Engineer: The target is VP5 from Microviridae: MTLKFYSFHDAITNGYSSPFLQQNRAQAIRTAKWKANESKLQEIEDISLVELGDFNTETGEMFGAKPNQLCKLVDLKETYNAKS

The starting binder is a nanobody: ELQLVESGGGLVQAGGSLTVSCAASGFTLGSFLMGWSRQAPGKERELVAGIDSLGQIVYADTVKGRFTISRDNAKNTLYLQMNSLKPEDTAMYYCARWDYEVRTYKVKTYWGQGTQVTVSG

Where do they meet?

Analyst: On a patch of target strands and loops. Numbering each chain sequentially, the binder's CDR1 and CDR2 lie along target Ser18 to Gln22, and its framework Leu47 rests against the target's Phe55 to Gly60 stretch. CDR3 covers a largely hydrophobic surface that includes target Phe5, Tyr16, Leu52, Met62 and Pro67. All structures and outcomes here are computed predictions of the interface, unsupported by experiment.

Engineer: With the starting design as the reference, does a mutant with L33Y in CDR1 and L54W in CDR2 hold onto the target as well?

Analyst: No, it is predicted to hold far less well. In the reference, binder Leu33 nestles against target Leu21 and Met62, and binder Leu54 against target Phe20. The mutant cannot be placed reliably. Larger rings may not fit, but neither mutation can be singled out.

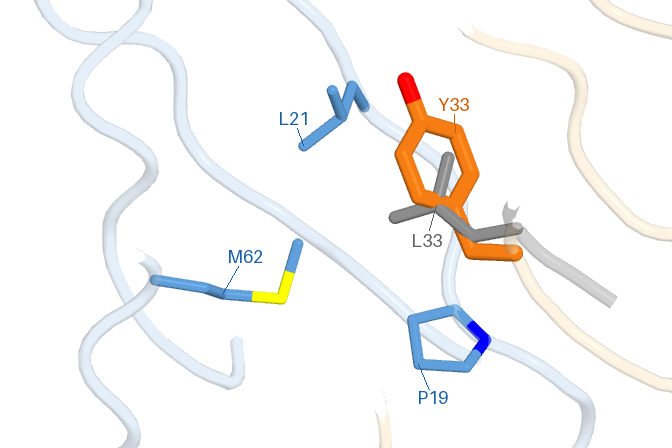
L33Y, with the old side chain in gray, the new one in orange, and target Pro19, Leu21 and Met62 in blue. Only one of the repeated predictions is pictured each time, with dashes for its possible hydrogen bonds; the description keeps to bonds found in a majority of the models.

Engineer: Tell me if V102Y, in CDR3, compromises binding.

Analyst: No, predicted binding is intact. Valine and tyrosine both lean on target Tyr16, while binder Val58 loses contact with target Leu21. The extra bulk seems tolerated without benefit, so the reference stays.

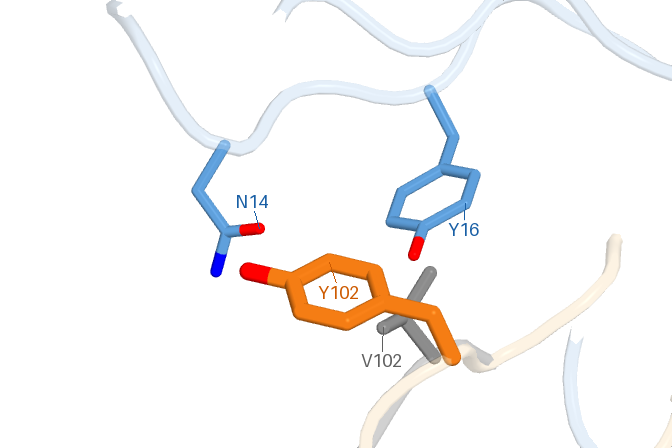
V102Y beside target Asn14 and Tyr16.

Engineer: Which direction does affinity move with S53L and Q56M in CDR2, plus Y100W and V102L in CDR3?

Analyst: Sharply downward, in the prediction. Binder Leu53 gains packing against target Ser18 and Phe20, and binder Leu102 still meets target Tyr16. But Q56M removes hydrogen bonds to target Leu21 and Gln22, and Y100W removes one to the target's Ala65 backbone. Added hydrophobic contact apparently cannot replace them, though each mutation's share is unknown.

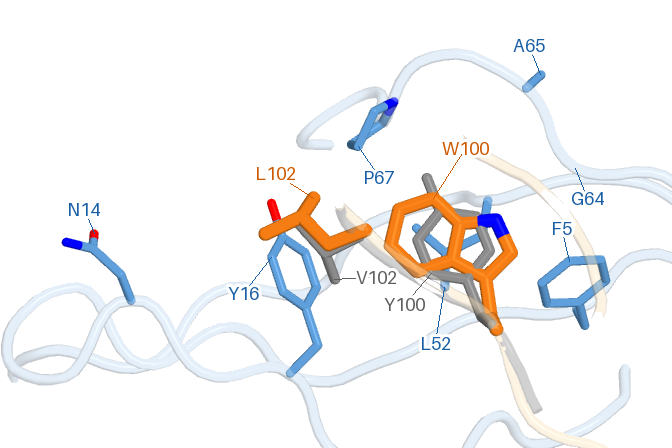
Y100W and V102L near target Phe5, Tyr16, Leu52 and Ala65.

Engineer: Does the D52F mutant, altered in CDR2, hold on as well as before?

Analyst: No, its modelled hold is weaker. Binder Asp52 touches target Phe20 and hydrogen-bonds to the Leu21 backbone. Phenylalanine contacts that leucine but has no polar group for the bond. Binder Leu33 also loses target Leu21, and binder Gln56 its bond to target Gln22.

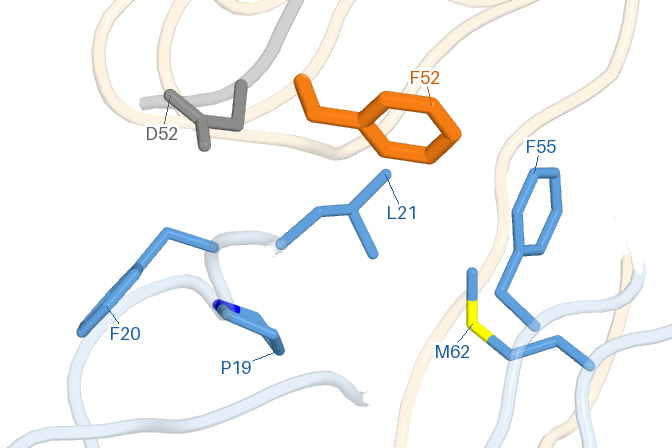
D52F near target Pro19, Phe20 and Leu21.

Engineer: Do W98S and Y100V together, both in CDR3, compromise binding?

Analyst: Yes, predicted binding is severely compromised, with no dependable pose. In the reference, binder Trp98 covers target Phe55 and Met62, and binder Tyr100 covers target Phe5, Leu52, Gly64 and Pro67. Each also hydrogen-bonds to the target backbone. Two small side chains probably leave too much of that surface bare.

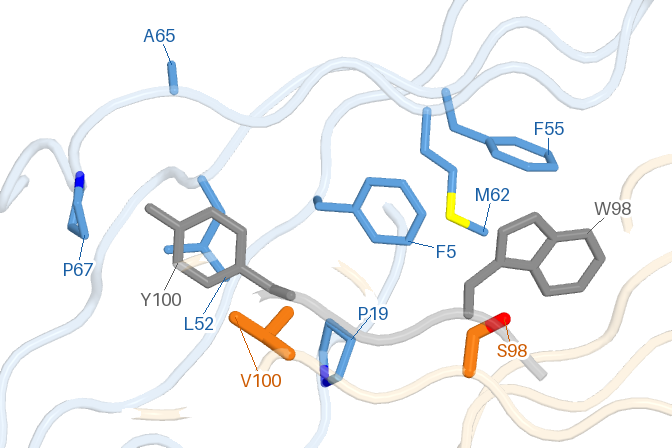
W98S and Y100V with target Phe5, Leu52, Phe55 and Met62.

Engineer: Where does affinity go with S31N in CDR1 and Q56N in CDR2?

Analyst: Upward, as computed, and this mutant becomes the reference. Binder Asn31 keeps the backbone hydrogen bond to target Ser18. The shorter amide at binder position 56 still bonds to the target's Leu21 backbone but no longer to Gln22. These contacts don't explain the gain.

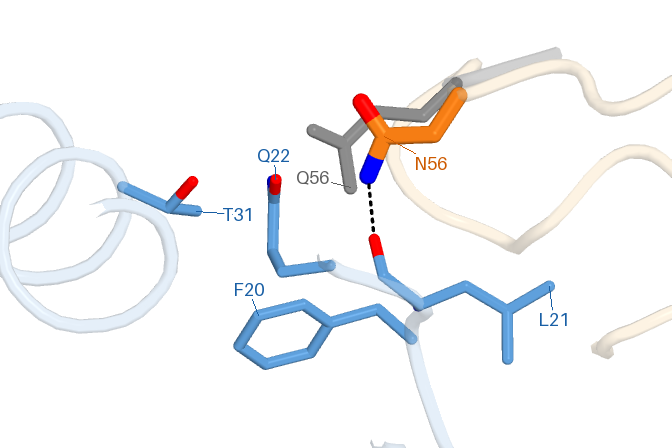
Q56N beside target Phe20, Leu21 and Gln22.

Engineer: Does the Y100N mutant hold on as well as this reference?

Analyst: No, it is expected to hold far less well. Asparagine retains only target Leu52, losing Phe5, Gly64, Pro67 and the Ala65 hydrogen bond. Although polar, it presumably lacks the reach and broad face of tyrosine.

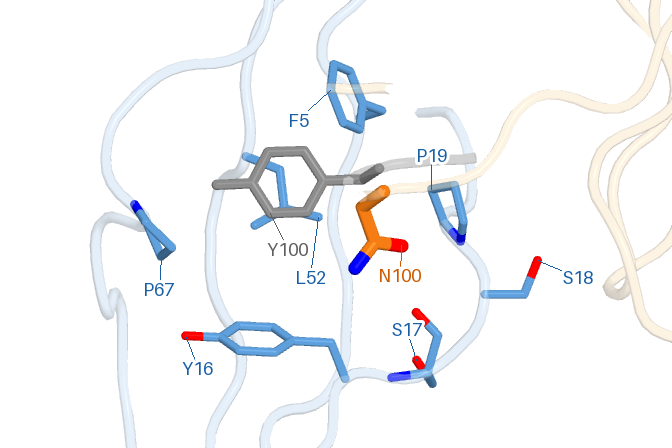
Y100N among target Phe5, Leu52 and Pro67.

Engineer: Tell me whether Y105G, in CDR3, compromises binding.

Analyst: Yes, modelled binding weakens. Binder Tyr105 lies along target Ala65, Lys66 and Pro67, whereas glycine makes no lasting contact. Losing that packing is the likely cost, and glycine may also loosen the loop.

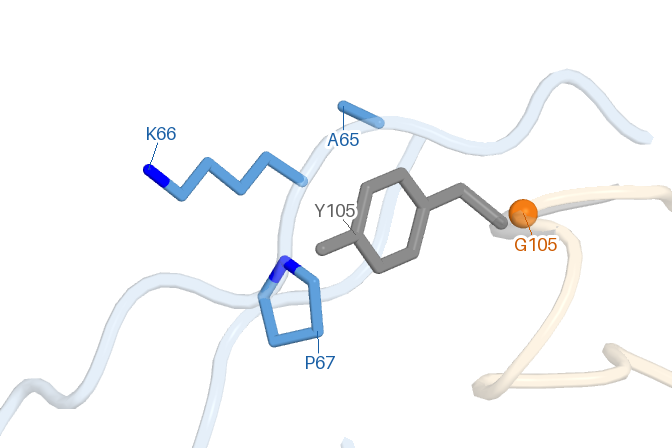
Y105G beside target Ala65, Lys66 and Pro67.

Engineer: Which way does affinity move with L33Q?

Analyst: Steeply downward, by prediction, and the binder finds no convincing placement. Its leucine sits against target Leu21 and Met62, where a polar amide would probably shed water without finding partners. The earlier tyrosine, also more polar than leucine, fits that reading.

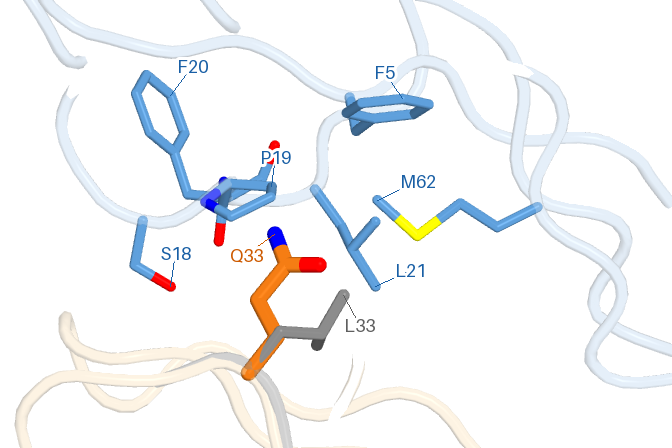
L33Q laid onto the earlier design's pose, near target Ser18, Leu21 and Met62.

Engineer: Does the D52Y mutant keep the same hold on the target?

Analyst: No, its predicted hold is far weaker, and its pose is too uncertain to read. Taken with D52F, this suggests that an aromatic ring fits poorly where the small aspartate bonds to the target's Leu21 backbone.

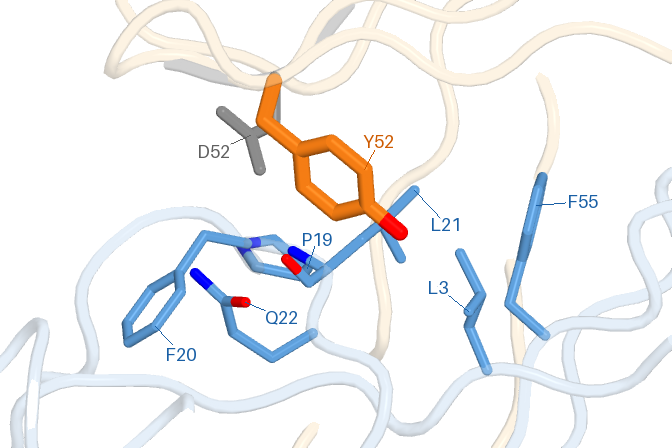
D52Y laid onto the earlier design's pose, near target Phe20, Leu21 and Gln22.

Engineer: Is binding compromised by V107A, in CDR3?

Analyst: It isn't; predicted binding strengthens, making this the new reference. Alanine touches target Met62 as valine does, while binder Leu33 loses that methionine and its backbone bond to target Ser18. A smaller side chain may let CDR3 settle more comfortably, but the contacts offer no clear reason.

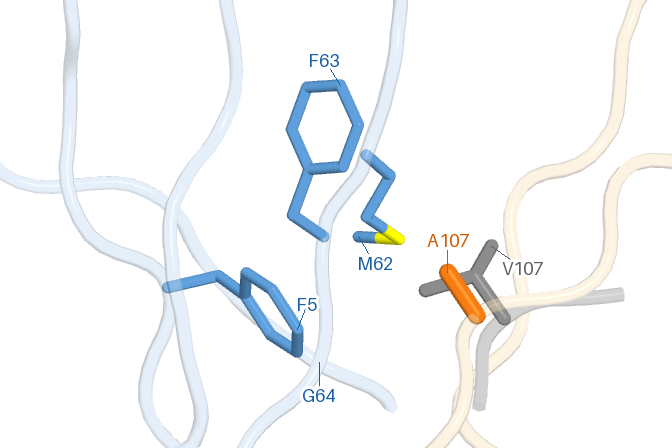
V107A near target Phe5, Met62 and Phe63.

Engineer: Which direction does affinity take with E101R, also in CDR3?

Analyst: Neither; computed affinity stays about level, and the reference is unchanged. Neither glutamate nor arginine steadily engages the target, which probably explains why reversing the charge matters so little.

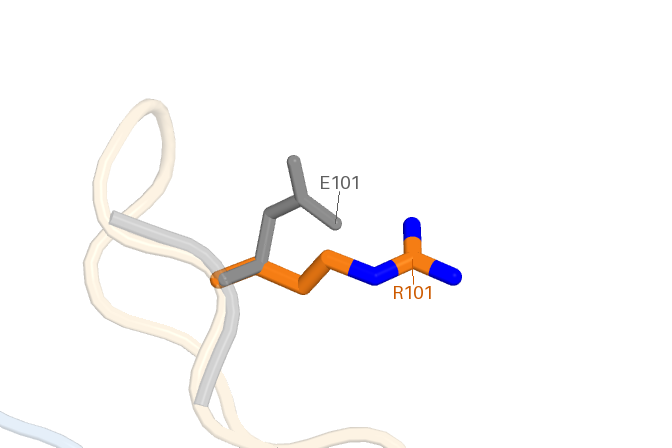
E101R, with no target residue close enough to be drawn.

Engineer: With N56R and Y100L, does the binder hold on as well?

Analyst: No, far less well in the model. Binder Arg56 touches target Leu21 without the hydrogen bond, and binder Leu100 keeps only target Leu52. Binder Leu33 and Val102 pick up contacts, apparently too little to offset the missing ring and backbone bonds. Either mutation could contribute.

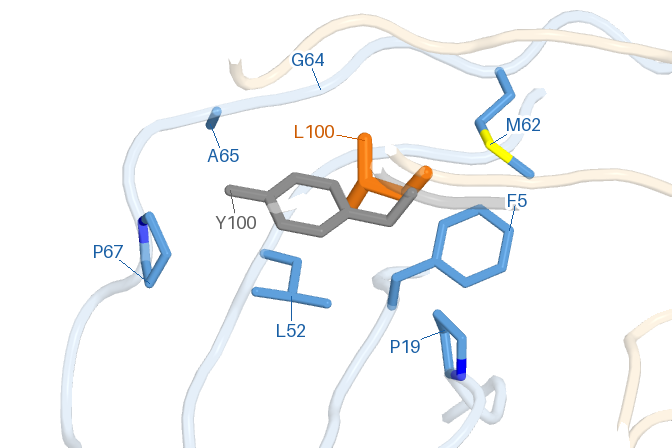
Y100L among target Phe5, Leu52, Ala65 and Pro67.

Engineer: Tell me if F32Y in CDR1, S53R in CDR2, and D99R and Y100F in CDR3 compromise binding.

Analyst: Yes, predicted binding suffers greatly. Binder position 32 loses its faint contact with target Ser18, binder Arg53 now rests on that serine, and binder position 99 still only grazes target Met62. Y100F keeps target Phe5, Leu52 and Gly64 but loses Pro67 and the Ala65 bond. That hints at a role for the tyrosine hydroxyl, though the other mutations cloud the comparison.

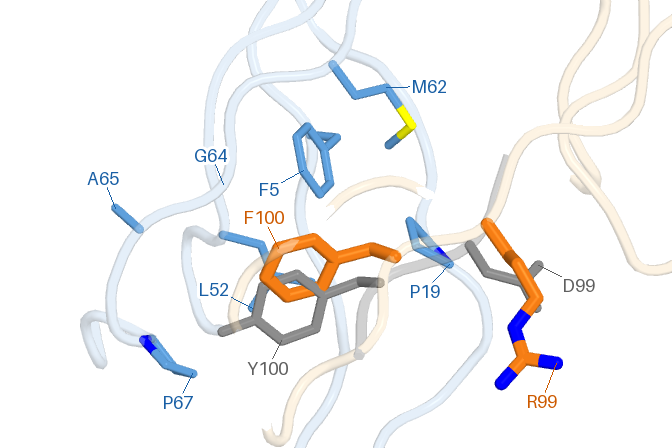
Y100F and D99R near target Phe5, Leu52, Met62 and Ala65.

Engineer: Where does affinity move with D52T and Y105G?

Analyst: Far downward, as modelled, with no trustworthy pose. Y105G removes the ring lying along target Ala65 to Pro67 and is unfavorable even alone. Threonine may add to the damage by failing to reproduce the aspartate's bond to target Leu21.

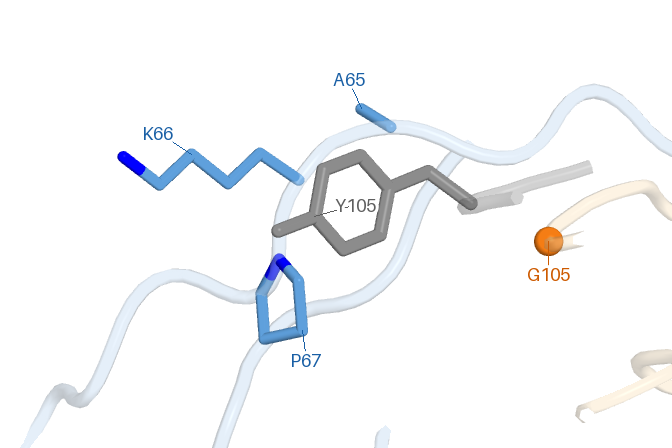
Y105G laid onto the earlier design's pose, beside target Ala65, Lys66 and Pro67.

Engineer: Does the Y100M mutant hold on as well as the reference?

Analyst: No, its expected hold is much weaker. Methionine reaches target Leu52, Met62 and Gly64 but gives up Phe5, Pro67 and the Ala65 hydrogen bond. Hydrophobic character alone appears insufficient here.

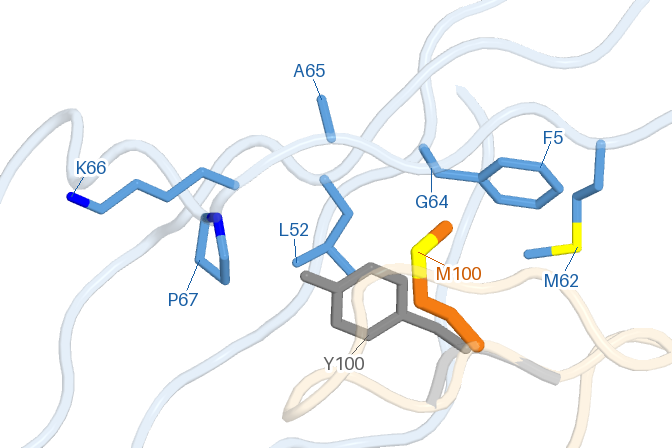
Y100M among target Phe5, Leu52, Met62 and Gly64.

Engineer: Does combining N31D and N56E with the CDR3 mutations R103E and Y105G compromise binding?

Analyst: Yes, heavily, according to the prediction. Binder positions 31 and 56 lose their hydrogen bonds to target Ser18 and Leu21, binder Glu103 merely brushes target Asn14, and binder Gly105 has no stable contact. Even unchanged binder Tyr100 loses target Pro67 and its Ala65 bond, so the disturbance seems to spread beyond the mutated sites.

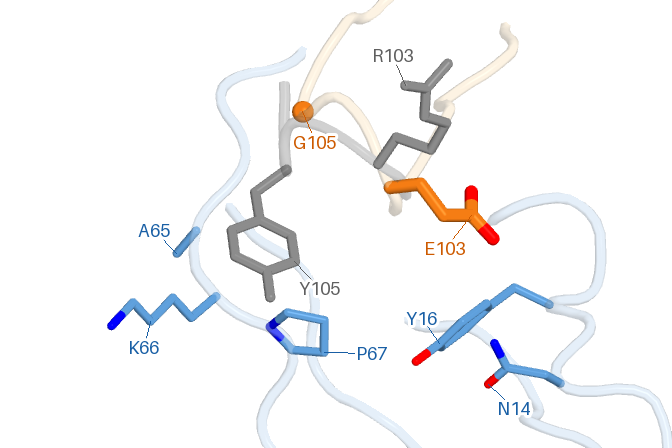
Y105G and R103E with target Asn14, Ala65, Lys66 and Pro67.

Engineer: Which direction does affinity move with T28P and F32E in CDR1, plus E101R and V102P?

Analyst: Upward, in the prediction, so this mutant becomes the reference. Binder Glu32 hydrogen-bonds to target Ser18, which phenylalanine only skims. Binder Pro102 keeps target Tyr16, while binder positions 28 and 101 still make no steady contact. Elsewhere, binder Ser53 gains a bond to the target's Ser18 backbone, binder Leu33 regains target Met62, and binder Val58 loses target Leu3. The new bonds may help, and prolines may stiffen the loops, but no single mutation can take the credit.

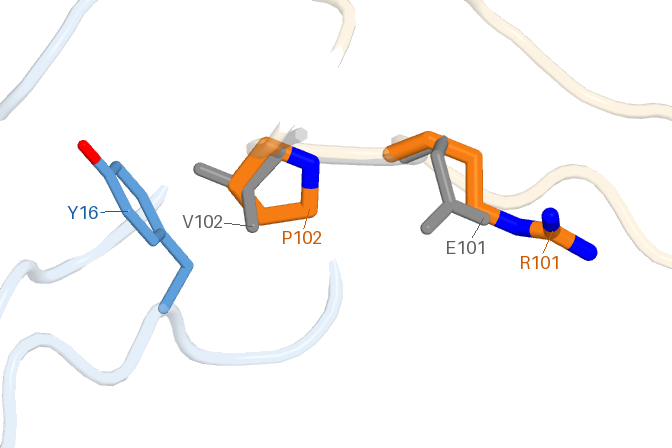
V102P and E101R with target Tyr16.

Engineer: Which design is best overall?

Analyst: That one, carrying T28P, S31N, F32E, Q56N, E101R, V102P and V107A. Its predicted binding is far better than the starting design's, and its interface is modelled with confidence. Its sequence is: ELQLVESGGGLVQAGGSLTVSCAASGFPLGNELMGWSRQAPGKERELVAGIDSLGNIVYADTVKGRFTISRDNAKNTLYLQMNSLKPEDTAMYYCARWDYRPRTYKAKTYWGQGTQVTVSG

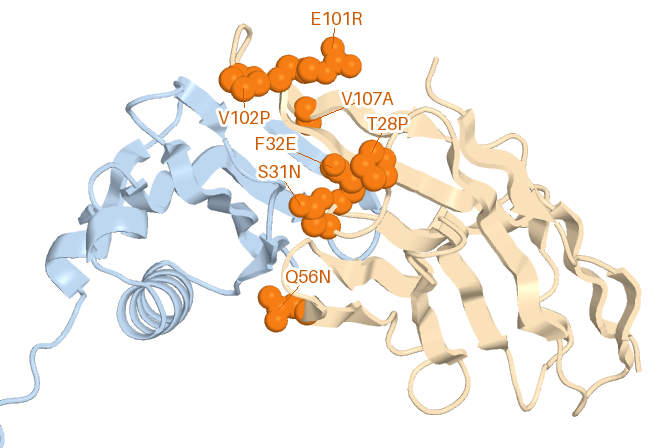
The whole final complex, with the target pale blue, the binder pale orange and side chains that differ from the start as orange spheres.

Engineer: What does this target want from a binder?

Analyst: The predictions favor aromatic cover of its hydrophobic surface, combined with hydrogen bonds to its backbone. Binder Tyr100 is the clearest case, lying on target Phe5 and Leu52 while bonding to Ala65. Every mutant replacing it fares far worse, though only asparagine and methionine appear alone. Binder Tyr105 covers the neighboring target loop. Binder Trp98 and Leu47 meet target Phe55, but their individual importance is untested.

Along target Ser18 to Leu21, the favored binder has leucine at 33, aspartate at 52, and hydrogen-bonding neighbors in Asn31, Glu32, Ser53 and Asn56. Alanine is preferred over valine at binder position 107, while 101 and 102 accept quite different side chains. The predictions argue against aromatic rings at binder position 52, a polar residue such as glutamine at 33, glycine at 105, and trading hydrogen bonds to the target backbone for extra bulk.